Scientist: The target is a winged helix-turn-helix transcriptional regulator from Actinomycetes.

Target sequence: MRNDVDPLDLKILLLAVEQPRAGVREYSRRLPVARGTVQARLEKLRRLGVLSGWGPTIDTVALGYATKAYVRLSLSQGVLEEVTARLRRIPEVIEADSTAGDSDMLCVVVARGPENLEEVVQRILTVPGVQRTRSETVLRQRIFRRVHPLLEGLQRESAGTGTASPQAVVENADLD

Starting minibinder: SNIRIDPRVDPQDSPDKVFVVAFIHKNGKDVEFSRAAYADAMKMAERLSKKYPDQVIILSEEPAQ

Folding the sequences together gives this model.
């Protein structure tokens, strides 16, 4: 766990994940701490980059993108940045990572169906520097992206045998 | 037909294998798709065969990872 993220920060992150629309007033009430403390901790977490965004989770299958695939790319030497920039122009590419394995990049692609997936792959193939693609269709998503169990684990680590020490409320002033 | 089925393909579906549809795109780049069901792989091969009549479409099988 980062030294700058303390037990109160973890409680606020858990509340934000569990009840994202509840708001600062409700978070303040549940902890409890002053509303200004919650606001300051949220700003701290944003500044540190721990709280990287605030928005709805959107299901692409429900939007009509029933096909999901992992598309592995093999690239020419020295073109990673240029390829990345061009992939950003393809809306169906919803994630892309460079990888150390058998391919140079792994893209997450969504499509309306198998024919549309083939069309998206054709667009990827037109990107200069892309040499080879291999697409693997997702059969079923088994675990959806989530962070709640990770945060709970961190909370248990910080609250182990040390929970007998009363420190949470008074340690909220580390705002540099 | 421009579809070539690898003679080693057993069209029986199994959790231990996938079917691979592969071709060289008209721009010279390699393209592969994997599917769990033979019927789905064959449907894809048929669509690609019509879309790319001058390309050889290869259907093969590989062990599942």
């Amino acid at each position: 766990m980062r030294n700058d993220v303390d037990p109160l920060d973890l409680k606020i992150l858990l509340l934000a994940v569990e009840q994202p629309r509840a708001g600062v007033r409700e978070y303040s009430r549940r902890l409890p701490v002053a509303r200004g403390t919650v606001q300051a901790r949220l700003e701290k977490l944003r500044r540190l980059g721990v709280l990287s965004g605030w928005g709805p989770t959107i299901d692409t299958v429900a939007l009509g993108y029933a096909t999901k695939a992992y598309v592995r790319l093999s690239l020419s030497q020295g073109v990673l940045e240029e390829v990345t920039a061009r992939l950003r122009r393809i809306p169906e590419v919803i994630e892309a990572d460079s990888t150390a394995g058998d391919s140079d990049m792994l893209c997450v692609v969504v499509a309306r169906g198998p024919e549309n997936l083939e069309e998206v792959v054709q667009r990827i193939l037109t990107v200069p520097g892309v040499q080879r693609t291999r697409s693997e269709t997702v059969l079923r998503q088994r675990i959806f992206r989530r962070v709640h169990p990770l945060l709970e684990g961190l909370q248990r680590e910080s609250a182990g045998t040390g929970t007998a020490s009363p420190q949470a409320v008074v340690e909220n002033a580390d705002l540099d | 037909s421009n579809i070539r089925i690898d003679p080693r393909v057993d069209p029986q579906d199994s959790p231990d294998k996938v079917f691979v549809v592969a071709f060289i795109h008209k721009n010279g780049k390699d393209v592969e798709f994997s599917r769990a069901a033979y019927a789905d792989a064959m449907k894809m091969a048929e669509r690609l065969s019509k879309k790319y009549p001058d390309q050889v479409i290869i259907l093969s099988e590989e062990p599942a990872q």

Colleague: The structures and outcomes discussed here are a model's predictions, plausible but unverified by measurement.

Scientist: The first trial makes D30T and S34V. Binder Asp30 pairs backbones with target Gln131 and Thr133 and rests against Arg132, while binder Ser34 pairs with target Ser135. Is this favourable for binding?

Colleague: It is predicted to be highly favourable, and becomes the current lead. Thr30 keeps the same contacts, and Val34 adds packing against target Arg134 and Glu136, though binder His25 loses target Leu125 and binder Lys51 loses target Gln122. Both new residues are beta-branched, which probably suits this paired strand, but their contributions cannot be separated.

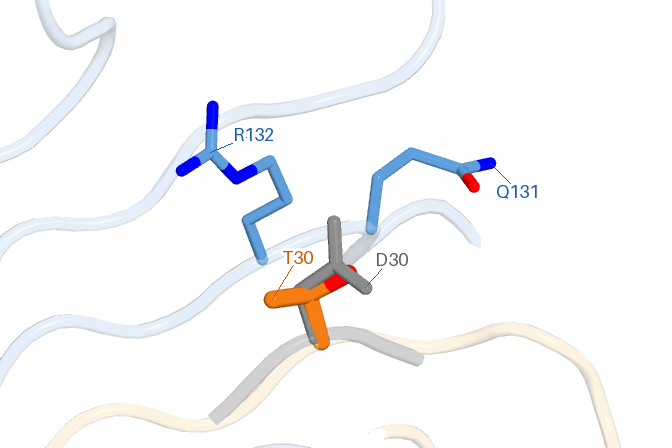
D30T beside target Gln131 and Arg132, with the old side chain gray, the new one orange and target residues blue. Dashes in these pictures mark polar contacts in a single prediction; some don't hold up in repeat predictions, and the text doesn't count them.

Scientist: Binder Glu32 forms a salt bridge with target Arg134, and binder Tyr52 hydrogen-bonds to target Glu118 and Gln122. Do E32K and Y52S weaken or strengthen the grip?

Colleague: They weaken the predicted grip, so the current lead stays. Lys32 keeps the backbone pairing but puts a positive charge near Arg134, and Ser52 makes no lasting contact. Repulsion and lost hydrogen bonds may both contribute.

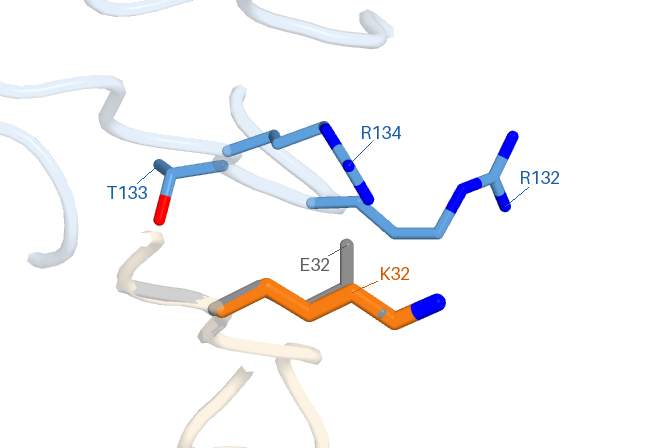
E32K beside target Arg132, Thr133 and Arg134.

Scientist: E32D shortens that same glutamate, and F33E replaces a ring lying against target Glu118, Val121 and Ser135. Does this variant at least match the current lead?

Colleague: No, it is predicted to fall far short. Asp32 bridges to both target Arg132 and Arg134, but Glu33 only grazes Val121 and Ser135. The likelier problem is trading a hydrophobic ring for a negative charge near Glu118.

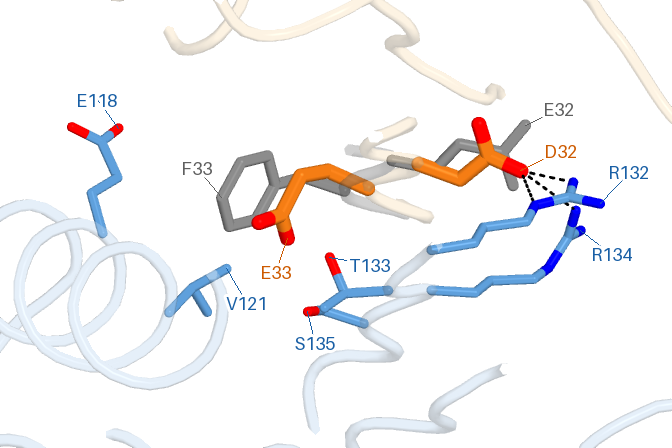
E32D and F33E among target Glu118, Val121, Arg132, Arg134 and Ser135.

Scientist: Binder Phe23 only brushes target Gln122, and binder Met44 hardly reaches target Pro114. Which way do F23L and M44Y shift affinity?

Colleague: Downward; predicted affinity drops. Leu23 stays marginal, Tyr44 skims target Pro114 and Glu118, and binder Ala36 loses its packing against target Leu139. These faint contacts offer no clear explanation.

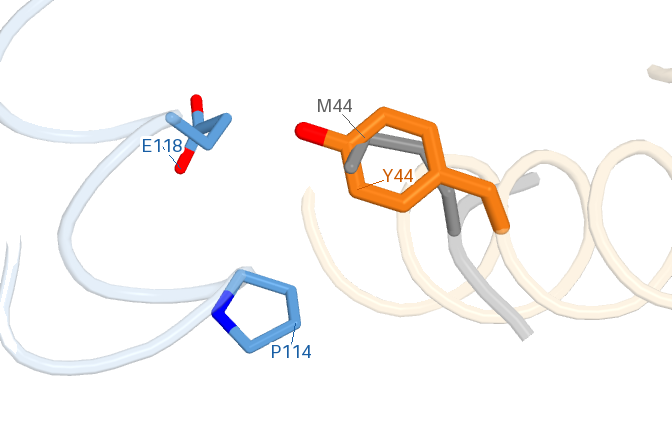
M44Y near target Pro114 and Glu118.

Scientist: Binder His25 hydrogen-bonds to target Gln122 in the current lead. Would H25F mature affinity?

Colleague: No, computed affinity stays about flat, and His25 is retained. Phe25 gives up the hydrogen bond and leans on target Leu125, apparently an even trade.

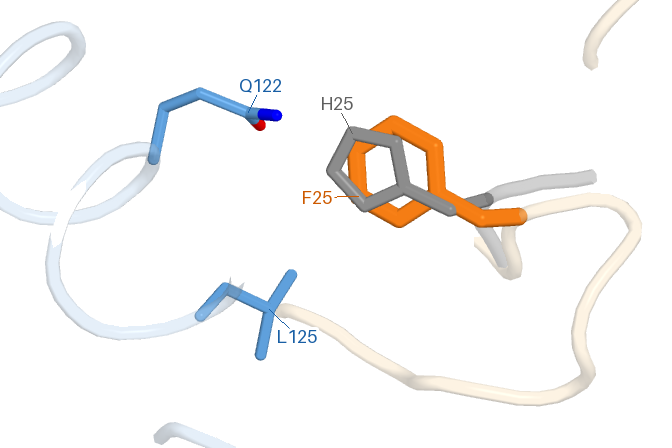
H25F near target Gln122 and Leu125.

Scientist: On the binder's helix, Arg47 lies against target Glu115. Is R47F favourable or unfavourable?

Colleague: Favourable in the prediction, and it joins the current lead. Phe47 covers target Glu115 and Glu118, while binder Phe33, Val34 and Met44 gain packing against target Leu117, Ser135 and Pro114, respectively. The ring may seat the helices better by lying along the glutamates' carbon chains, so an acidic surface need not call for a positive partner.

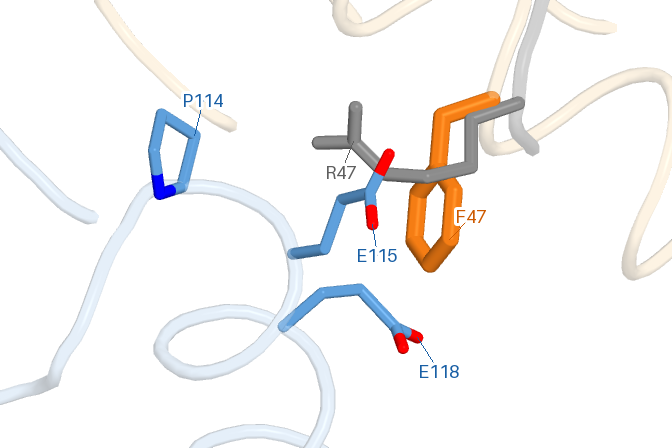
R47F beside target Pro114, Glu115 and Glu118.

Scientist: F47H replaces that ring, and V34Y replaces the valine touching target Arg134, Ser135 and Glu136. Does the grip tighten or loosen?

Colleague: It is expected to loosen greatly. The model cannot place this binder reliably, so there are no contacts to interpret and neither substitution can be singled out.

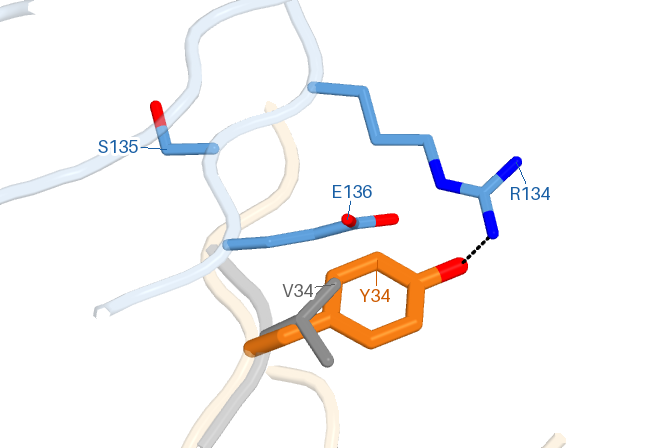
V34Y with target Arg134, Ser135 and Glu136.

Scientist: V34R alone changes the same valine against the target's strand. Is that at least as good as the current lead?

Colleague: No, it is predicted to be far worse. Arg34 keeps the backbone pairing and gains a salt bridge to target Glu136, but sits close to target Arg134, which loses its bridge to binder Glu62. Those costs, perhaps with the loss of beta-branching, seem to outweigh the new attraction.

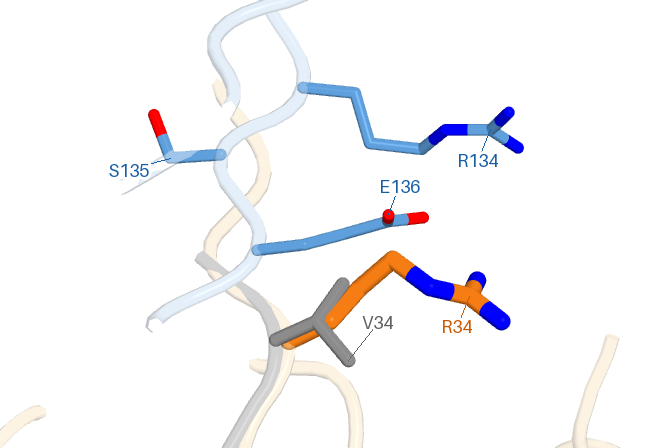
V34R beside target Arg134, Ser135 and Glu136.

Scientist: Binder Lys29 hydrogen-bonds to the target backbone at Leu125, Val127 and Val130, and touches Gln131. Binder Thr30 pairs with the target's strand and rests on its Arg132. Where do K29Q and T30E move affinity?

Colleague: Upward, by prediction, and both enter the current lead. Gln29 still bonds to Leu125 and Val130 and packs against Leu125, while Glu30 keeps threonine's contacts. Less positive charge near Arg132 may help, though no new salt bridge appears and the contacts alone don't explain the gain.

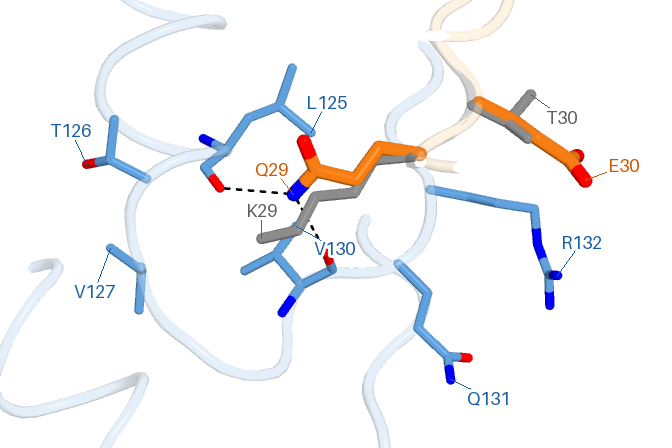
K29Q and T30E near target Leu125, Val127, Val130, Gln131 and Arg132.

Scientist: Binder Lys51 and Glu62 form salt bridges with target Glu118 and Arg134, respectively. Would K51Y with E62D count as affinity-maturing?

Colleague: No, they sharply erode modelled affinity. Tyr51 touches Glu118 without the charge pairing, Asp62 keeps its bridge, and binder Gln29 gains contact with target Gln131. Losing the lysine's bridge is a plausible cause, although the shorter acid could also matter.

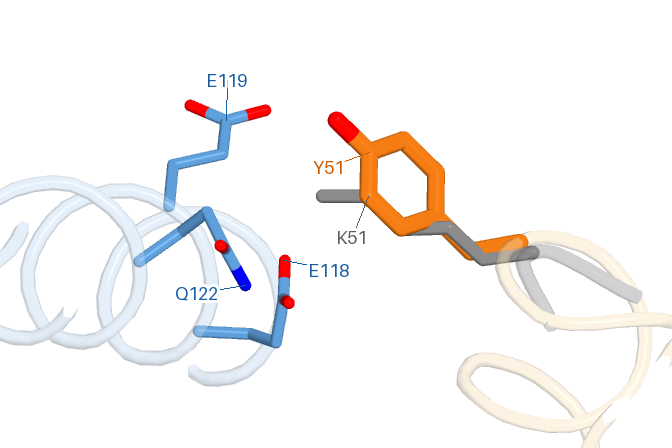
K51Y beside target Glu118, Glu119 and Gln122.

Scientist: Binder Phe23 grazes target Gln122, while binder Phe33 nestles among target Leu117, Glu118, Val121 and Ser135. Are F23Y and F33Y favourable or unfavourable?

Colleague: Neither; the pair is predicted to be about neutral and is not kept. Tyr23 hydrogen-bonds to Gln122, and binder Arg35 to target Thr137. However, Tyr33 loses Leu117, and binder Val34 loses its packing against Ser135. The gains and losses may cancel.

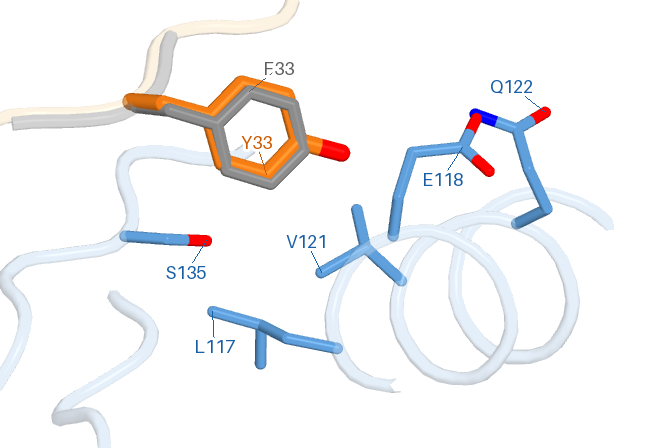
F33Y among target Leu117, Glu118, Val121, Gln122 and Ser135.

Scientist: F33V alone puts a smaller hydrophobic residue in that spot between the target's helix and strand. What happens to the grip?

Colleague: The predicted grip weakens greatly, and no dependable bound arrangement emerges. Valine is probably too short to fill the space an aromatic ring occupies.

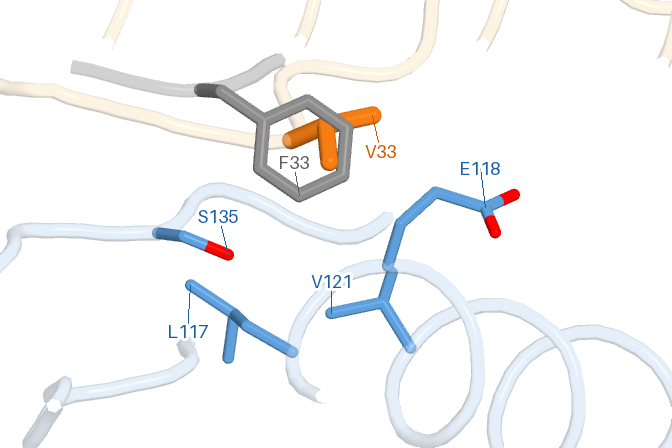
F33V with target Leu117, Glu118, Val121 and Ser135.

Scientist: Binder Phe47 covers target Glu115 and Glu118, and binder Lys51 bridges to the latter. Does F47Y with K51L meet the bar set by the current lead?

Colleague: No, it falls short in the prediction. Tyr47 keeps the ring's contacts and binder Gln29 picks up target Gln131, but Leu51 scarcely reaches target Glu118 and Gln122. This again suggests that the lysine's charge matters, without isolating it.

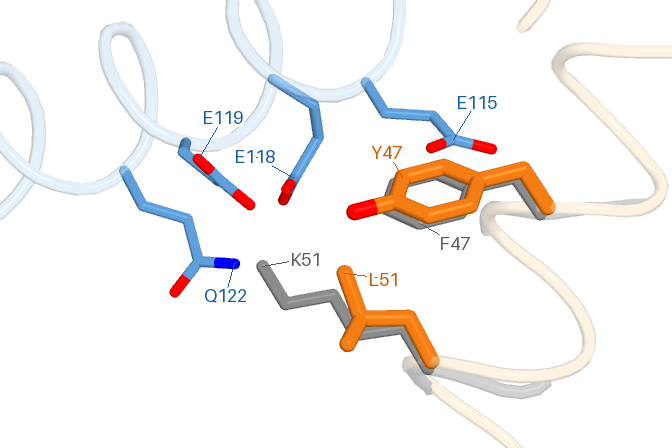
F47Y and K51L near target Glu115, Glu118, Glu119 and Gln122.

Scientist: Binder Gln29 bonds to the target backbone at Leu125 and Val130, and binder Arg35 skims target Pro114 and Thr137. In which direction do Q29M and R35K shift affinity?

Colleague: Steeply downward, as modelled. Lys35 remains peripheral, and Met29 only brushes target Leu125, Val130 and Gln131. Methionine's side chain cannot donate hydrogen bonds, so this end of the strand probably loses an anchor.

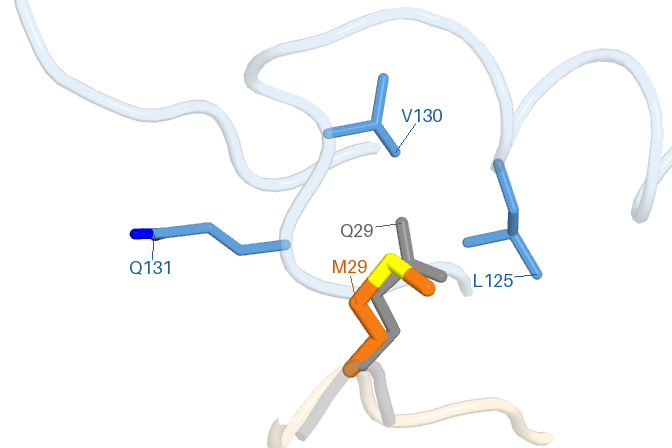
Q29M near target Leu125, Val130 and Gln131.

Scientist: H25N replaces the histidine bonded to target Gln122, and R35Y replaces that peripheral arginine. Do they mature affinity?

Colleague: Yes, predicted affinity improves, making this the current lead. Asn25 only grazes target Gln122 and Leu125, as Tyr35 does target Pro114 and Thr137. Binder Gln29 and Tyr52 gain packing against target Gln131 and Glu118, respectively, while binder Val34 loses its packing against target Ser135. The benefit may be indirect, since the new residues' own contacts don't explain it.

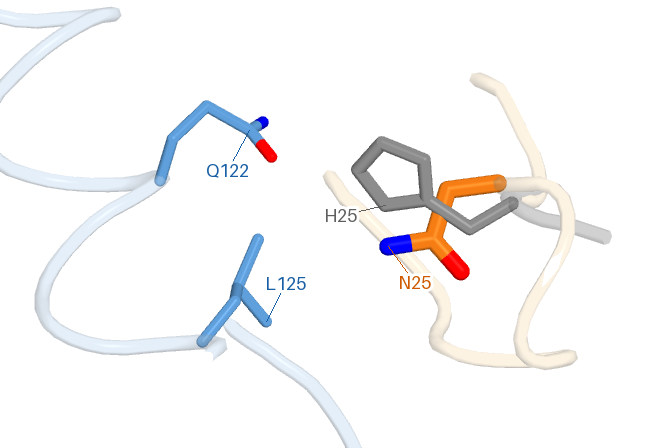
H25N near target Gln122 and Leu125.

Scientist: Which design ranks best overall?

Colleague: The one carrying H25N, K29Q, D30E, S34V, R35Y and R47F. It is predicted to bind far better than the start, with a confidently modelled interface.

Its sequence: SNIRIDPRVDPQDSPDKVFVVAFINKNGQEVEFVYAAYADAMKMAEFLSKKYPDQVIILSEEPAQ

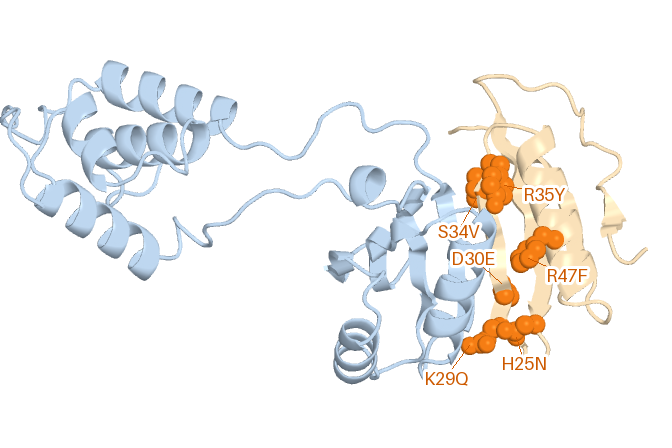
The whole final complex, with the target pale blue, the binder pale orange and side chains that differ from the start as orange spheres.

Scientist: What does this target want from a binder?

Colleague: The predictions favour a strand whose positions 30, 32 and 34 pair with the target backbone at Gln131, Thr133 and Ser135. Along that binder strand, they favour a hydrogen-bond donor at 29, an aromatic ring at 33 and a compact valine at 34. Binder Val31 meets target Leu125, and acids at binder positions 30, 32 and 62 face target Arg132 and Arg134.

On the binder's helix and the following loop, they favour Phe47 and Leu48 for packing, Lys51 for charge pairing and Tyr52 for hydrogen bonding, all around target Glu118.

They disfavour valine at binder position 33 and arginine at 34. With less certainty, because these substitutions come in pairs, they also argue against positive charge at 32, an acid at 33, and removing the polar contacts at 29, 51 and 52.